A proline lies exposed on a strand of this target, a regulatory protein from Streptomycetaceae, in a site made of several strands and their flanking loops. The binder is a 65-residue minibinder with two helices joined by a loop.

Target sequence: MAKPFARVDVSESLFMIATLPVPKVKNQETGEVATDRATGAAMYIVNLLETSGGQAQVLKITVAEPGLPEGLAPGMTVRPVKLIASPWANVFGDQVNSGLSYRAEGLELVK

Starting binder: MSLSEKIMLRILIKLFEEFMEEIRERQRNKKGAPYTAREFREAFERFVERFWEEFEKLEKEEEDD

A model of the two together, with the target as the first chain:
Amino acid sequence: MAKPFARVDVSESLFMIATLPVPKVKNQETGEVATDRATGAAMYIVNLLETSGGQAQVLKITVAEPGLPEGLAPGMTVRPVKLIASPWANVFGDQVNSGLSYRAEGLELVK
Amino acid sequence: MSLSEKIMLRILIKLFEEFMEEIRERQRNKKGAPYTAREFREAFERFVERFWEEFEKLEKEEEDD
């Protein structure tokens, strides 16, 4: 089933790399890494510090490997390409939990 | 109890589709994404909170019978 999604406005925000990209783990018990269903590429999690309007928050974004420029390091400014948000829900410990997940086609370096 | 949680999960997932379609309609009308990530999260959290408040009201009405 395709999850519903919508584009996120990035035009008024600055994004800075907070932590180095790490492979997204699909199954913590096995260490299996998540892959892009369409291409088979490894998926990565990148934590970005988003600032907008004098406020800041950490945004965890999933990006497939081809969308990651080389040499990313904490402190670099980037812009997510085609950033989307998707809602999720599951049952965890007899409670229904929910949240938003974020995915981008890639990251572009900004000066 | 466990079944009740599964039913609530299914209802919530269906309502997610409606929530996201409303956002996409706003995007089409304004020709651009309507929310930053913060605004999106806040709107989503209010939507989920309202769902649970309405669900709790319905449960209490059933118990009062």

That proline is target P87, and binder F16, M20 and F44 gather around it at the start. Every structure and binding effect here is computed, not measured. Mutations are always in the binder, and each mutant is built on the running best and compared with it.

The first mutant is E17→R/R24→Y/A37→R. In helix 1, E17 touches target P4, and R24 rests on A6 and hydrogen-bonds to the F5 backbone; in helix 2, A37 meets target L59. Predicted affinity decreases sharply. No reliable pose emerges, so contacts cannot tell us which mutation is responsible.

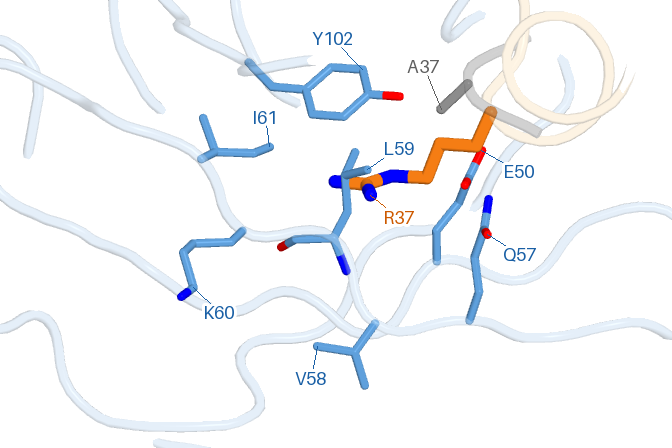
A37→R laid onto the earlier pose near target E50, L59 and Y102, with the old side chain gray, the new one orange and the target blue. Only one of the repeated predictions is pictured each time, with dashes for its possible hydrogen bonds; the text goes by what most predictions agree on, which may be fewer bonds.

In M20→W/Y35→L, the methionine lies against target P4, F5, A6 and P87, while the loop tyrosine pairs backbone to backbone with target D9. This mutant is predicted to bind more tightly and becomes the running best. Both positions keep their partners, but the pose shifts: binder E5 reaches target V91 and G93, and binder R24 loses its hydrogen bond. The broad indole plausibly covers the proline-flanked patch better, though neither mutation is tested alone.

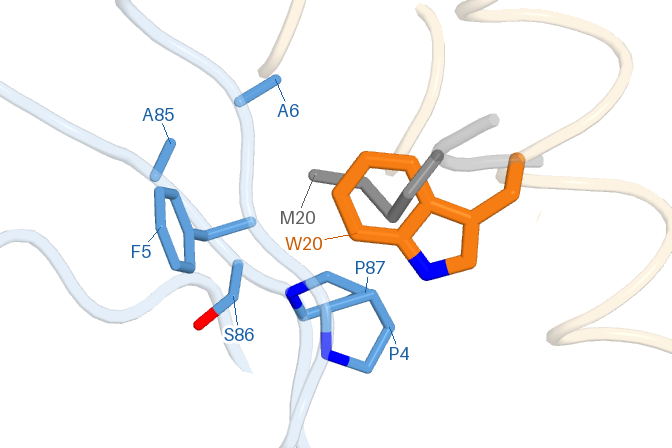
M20→W among target P4, F5, A6 and P87.

Next comes P34→L/A37→L. P34 rests on target R7 and D9, and A37 now only grazes the surface around target L59 and Y102. The modelled interface improves, and both leucines are carried forward. L34 adds target V8, while L37 reaches target F15, E50 and Y102 and makes a second backbone hydrogen bond with D9. The larger side chains probably fill space that was left empty.

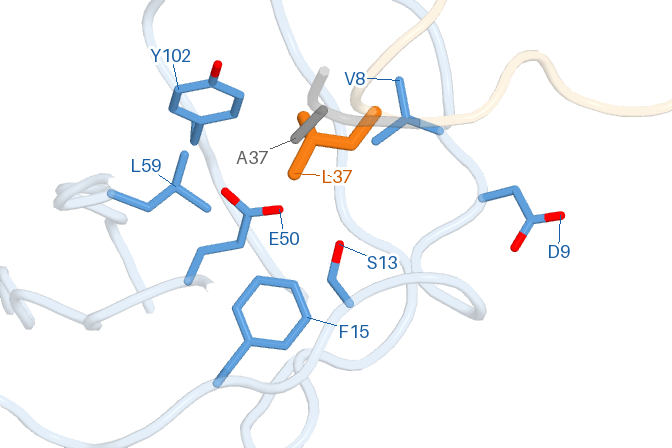
A37→L beside target D9, F15, E50 and Y102.

W20→M/V48→N changes the tryptophan on the proline-flanked patch and a valine that brushes target S98. The result is a far poorer predicted binder. N48 hydrogen-bonds to S98, but M20 holds only target P4, so the lost ring is the likelier cause.

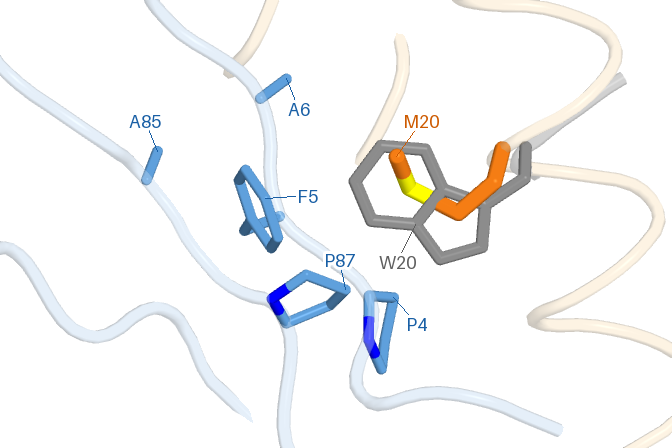
W20→M with target P4, F5, A6 and P87.

With E39→D/F55→Y, neither original residue has a lasting contact with the target. Predicted affinity decreases. The replacements make no steady contact either, and the scattered changes elsewhere offer no clear explanation.

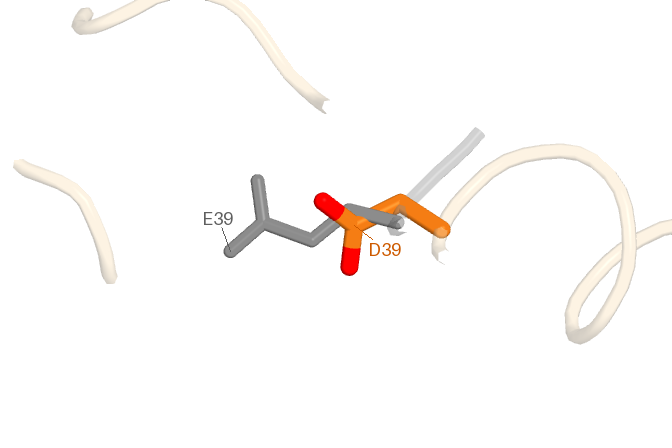
E39→D, with no target residue near enough to draw.

M8→L/L37→N replaces a methionine lying on target V91, D94 and V96, and the leucine on target F15, E50 and Y102. This one is predicted to bind more weakly. L8 keeps the same partners. N37 hydrogen-bonds to E50 and Y102 but gives up F15 and the D9 backbone bond, and binder R41 loses its salt bridge to E50. The new polar bonds seem not to repay those losses.

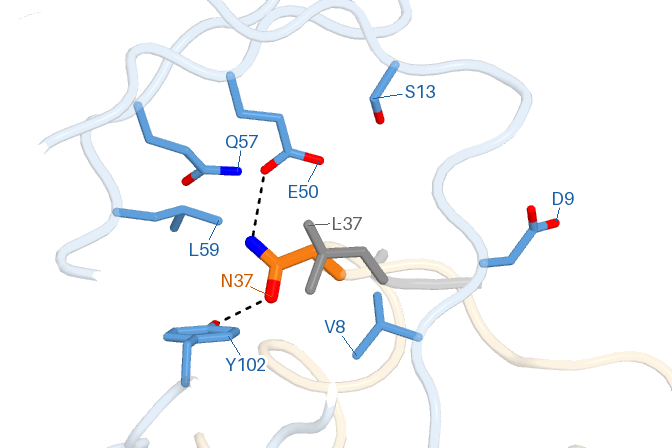
L37→N near target D9, E50 and Y102.

In S4→Q/L35→V, the serine skims target G93 and the leucine makes its backbone bond to target D9. Predicted affinity is essentially unchanged, and the running best stays. Q4 scarcely reaches target D94, and V35 keeps the bond, as one might expect for a position that works through its main chain.

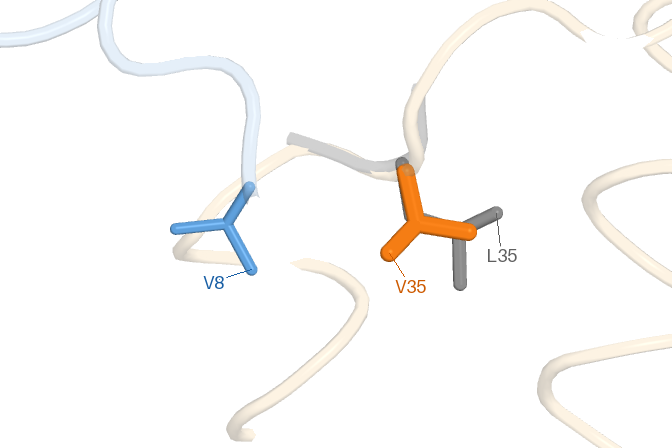
L35→V next to target V8.

F19→Y/L34→H alters a phenylalanine on target P87 and the leucine along target R7, V8 and D9. The modelled interface deteriorates badly, leaving no dependable pose. Both mutations put polar groups where nonpolar side chains were packed, but that explanation remains a guess.

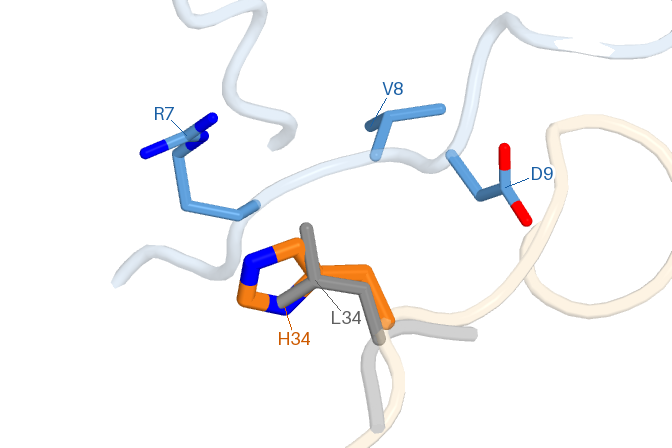
L34→H alongside target R7, V8 and D9.

Then comes E5→Q/W20→R. E5 touches target V91 and hydrogen-bonds to the G93 backbone, while W20 spans target P4, F5, A6 and P87. The mutant is a poorer predicted binder. Q5 preserves the glutamate's contacts, whereas R20 keeps only P4, suggesting that a flexible, charged chain is no substitute for a flat ring here.

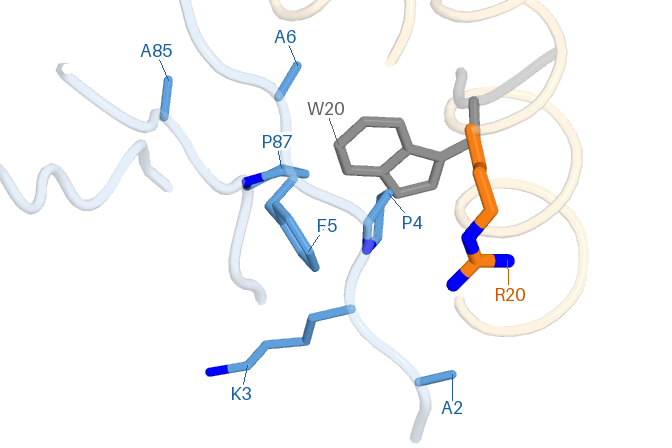
W20→R with target P4, F5, A6 and P87.

L35→M/L37→V/R38→N takes in both residues bonded to the target D9 backbone, plus an arginine salt-bridged to target E12. Predicted affinity decreases steeply. M35 keeps its bond, but V37 loses D9, F15 and Y102 and sits on target E50, Q57 and L59. N38 trades the salt bridge for hydrogen bonds to target S52 and Q57. The start of helix 2 appears to have slid off its seat.

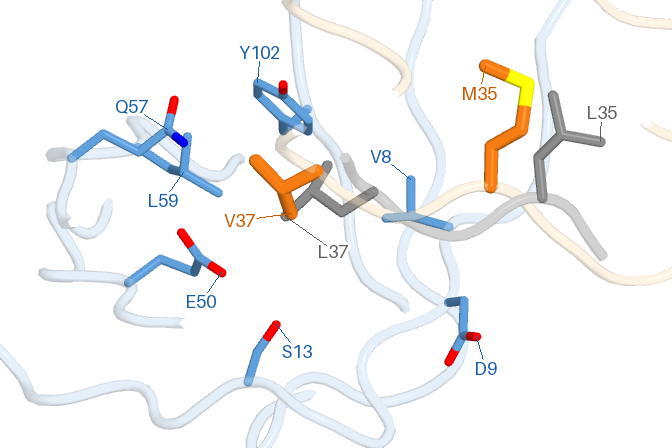
L37→V and L35→M near target D9, E50, Q57, L59 and Y102.

In E5→Y/F44→S, the glutamate contacts target V91 and G93, and the phenylalanine covers target P87, S98, G99 and L100. This pair is predicted to bind far more weakly. Y5 retains just V91 and S44 just L100, and binder L37 loses its backbone bond. Glycine leaves room for a ring to lie against a strand, and serine is probably too small to fill it.

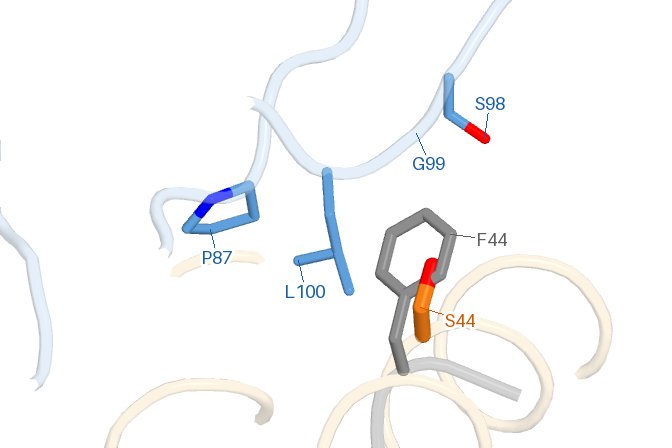
F44→S over target P87, S98, G99 and L100.

E5→K/F19→K/L34→N changes residues touching, respectively, target V91 and G93, P87, and R7 through D9. The modelled interface deteriorates. K5 finds target V96 and the D94 backbone, but K19 has no stable partner and N34 barely reaches the target. Losing two hydrophobic contacts likely outweighs the new ones.

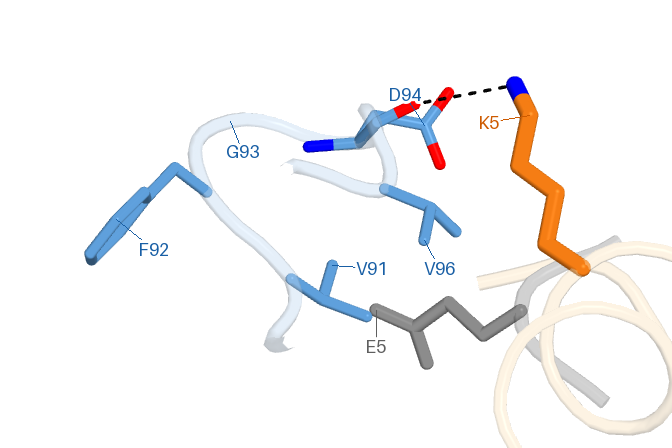
E5→K by target V91, G93, D94 and V96.

For L9→A/L15→A/W20→R, L9 starts on target V91, L15 has no regular target contact, and W20 covers the proline-flanked patch. Here predicted affinity decreases greatly. A9 hardly meets V91, and R20 again holds only target P4. The drop exceeds that of the earlier arginine mutant, perhaps because trimming the leucines removes further packing, some of it within the binder.

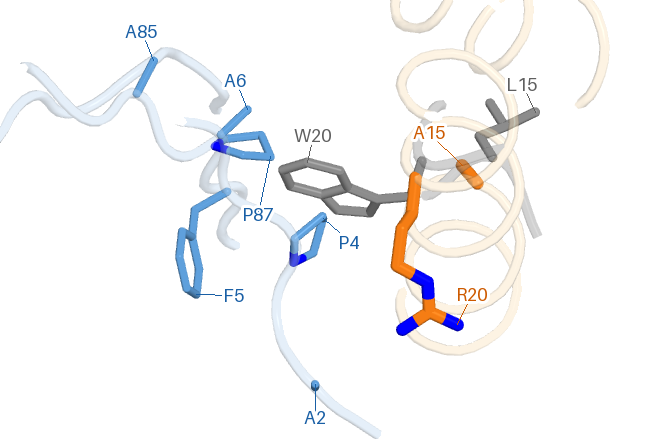
W20→R and L15→A, with target P4, F5, A6 and P87.

F19→Q/R38→F/F40→Y involves the contact with target P87, the salt bridge to target E12, and a phenylalanine nestled among target A6, V8, A85 and L100. It is a much poorer predicted binder, with no trustworthy pose to inspect. A hydroxyl may be unwelcome in that nonpolar hollow, but any of the three mutations could be responsible.

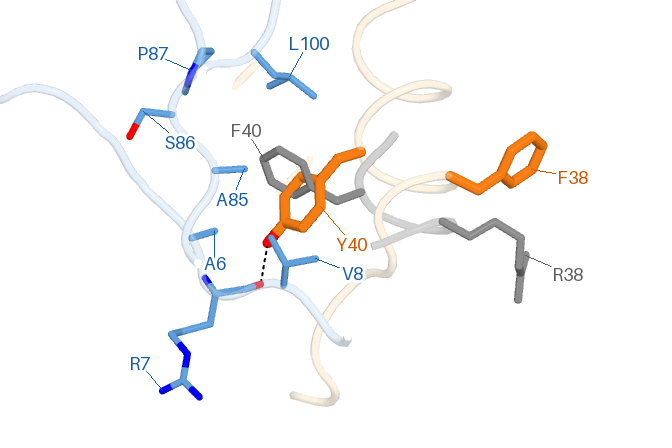
F40→Y and R38→F, with target A6, V8, A85 and L100.

In E5→D/F19→L, the glutamate is bonded to the target G93 backbone and the ring leans on target P87. The modelled interface deteriorates severely. D5 loses the hydrogen bond, presumably because it is one carbon shorter. L19 still touches P87, though it may suit proline less well than an aromatic face does.

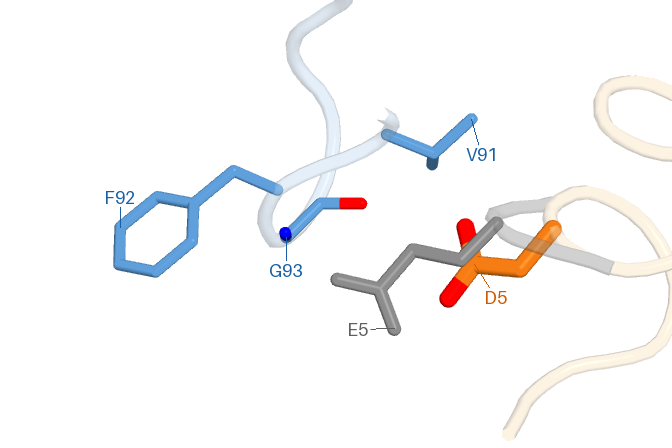
E5→D beside target V91, F92 and G93.

S4→Q/V48→N/F55→Y combines mutations already seen in different company. S4 and V48 only graze target G93 and S98, respectively, and F55 has no persistent contact. Predicted affinity increases, making this the running best. Q4 has no steady partner, N48 hydrogen-bonds to S98, and Y55 rests on target V96, while binder M1 and E5 gain target F92. Each mutation previously appeared in a mutant that brought no gain, so either its companions masked a benefit or these three work together.

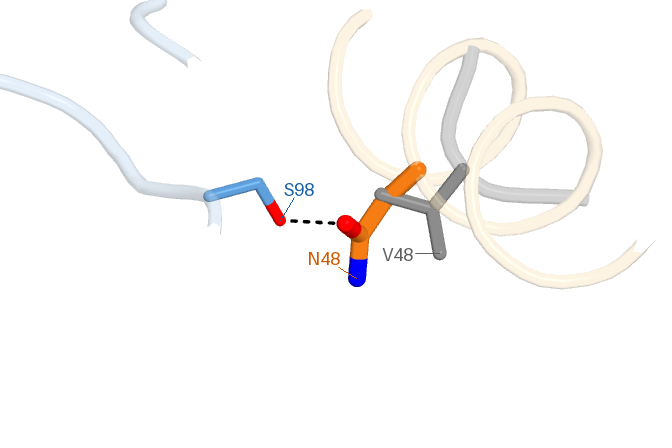
V48→N next to target S98.

M8→R/F40→L replaces a methionine on target V91 and the ring among target A6, V8, A85 and L100. The mutant is predicted to bind much more weakly. R8 adds target D94 and a hydrogen bond to the G93 backbone, but L40 keeps only V8, and binder L37 loses its bond to target D9. Leucine most likely underfills the hollow.

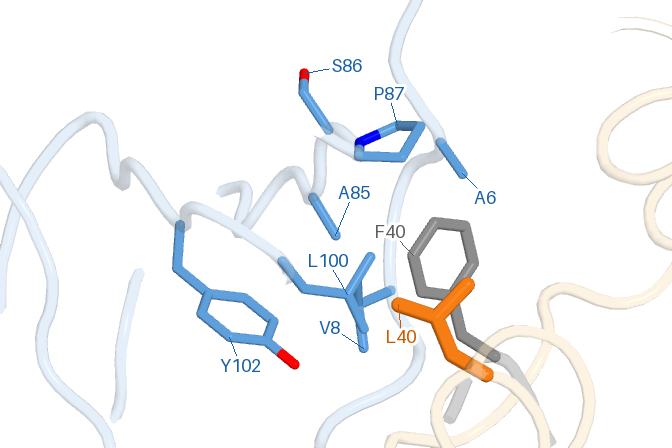
F40→L among target A6, V8, A85 and L100.

The best design overall carries S4→Q/M20→W/P34→L/Y35→L/A37→L/V48→N/F55→Y. It is a far better predicted binder than the start, and its interface is modelled with confidence.

Final binder: MSLQEKIMLRILIKLFEEFWEEIRERQRNKKGALLTLREFREAFERFNERFWEEYEKLEKEEEDD

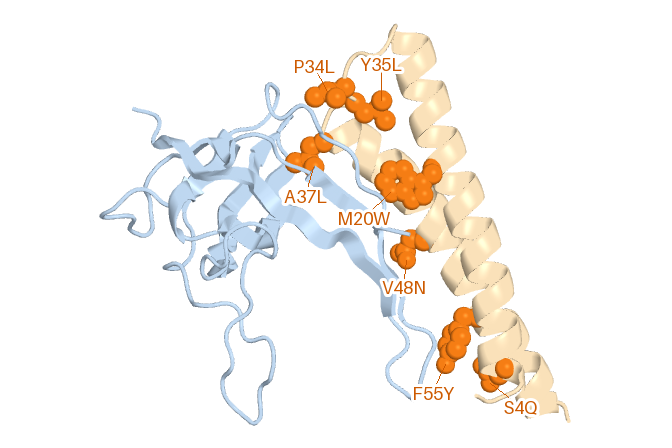
The final complex, target pale blue and binder pale orange, with side chains that differ from the start as orange spheres.

What the predictions favor is aromatic cover around target P87: binder F16, F19, W20 and F44 on the proline and its neighbours, with F40 in the hollow formed by target A6, V8, A85 and L100. They also favor backbone pairing of binder positions 35 and 37 with target D9. Position 35 tolerates leucine or valine, while leucine does best among the residues tried at 34 and 37, the latter reaching target F15 and Y102.

Around this core, the favored design has a side chain at binder position 5 long enough to bond to the target G93 backbone, R41 paired with target E50, N48 on target S98, and Y55 on target V96. The predictions argue against shrinking the core rings, making them polar or charged, or giving up hydrophobic packing and backbone pairing for new side-chain hydrogen bonds.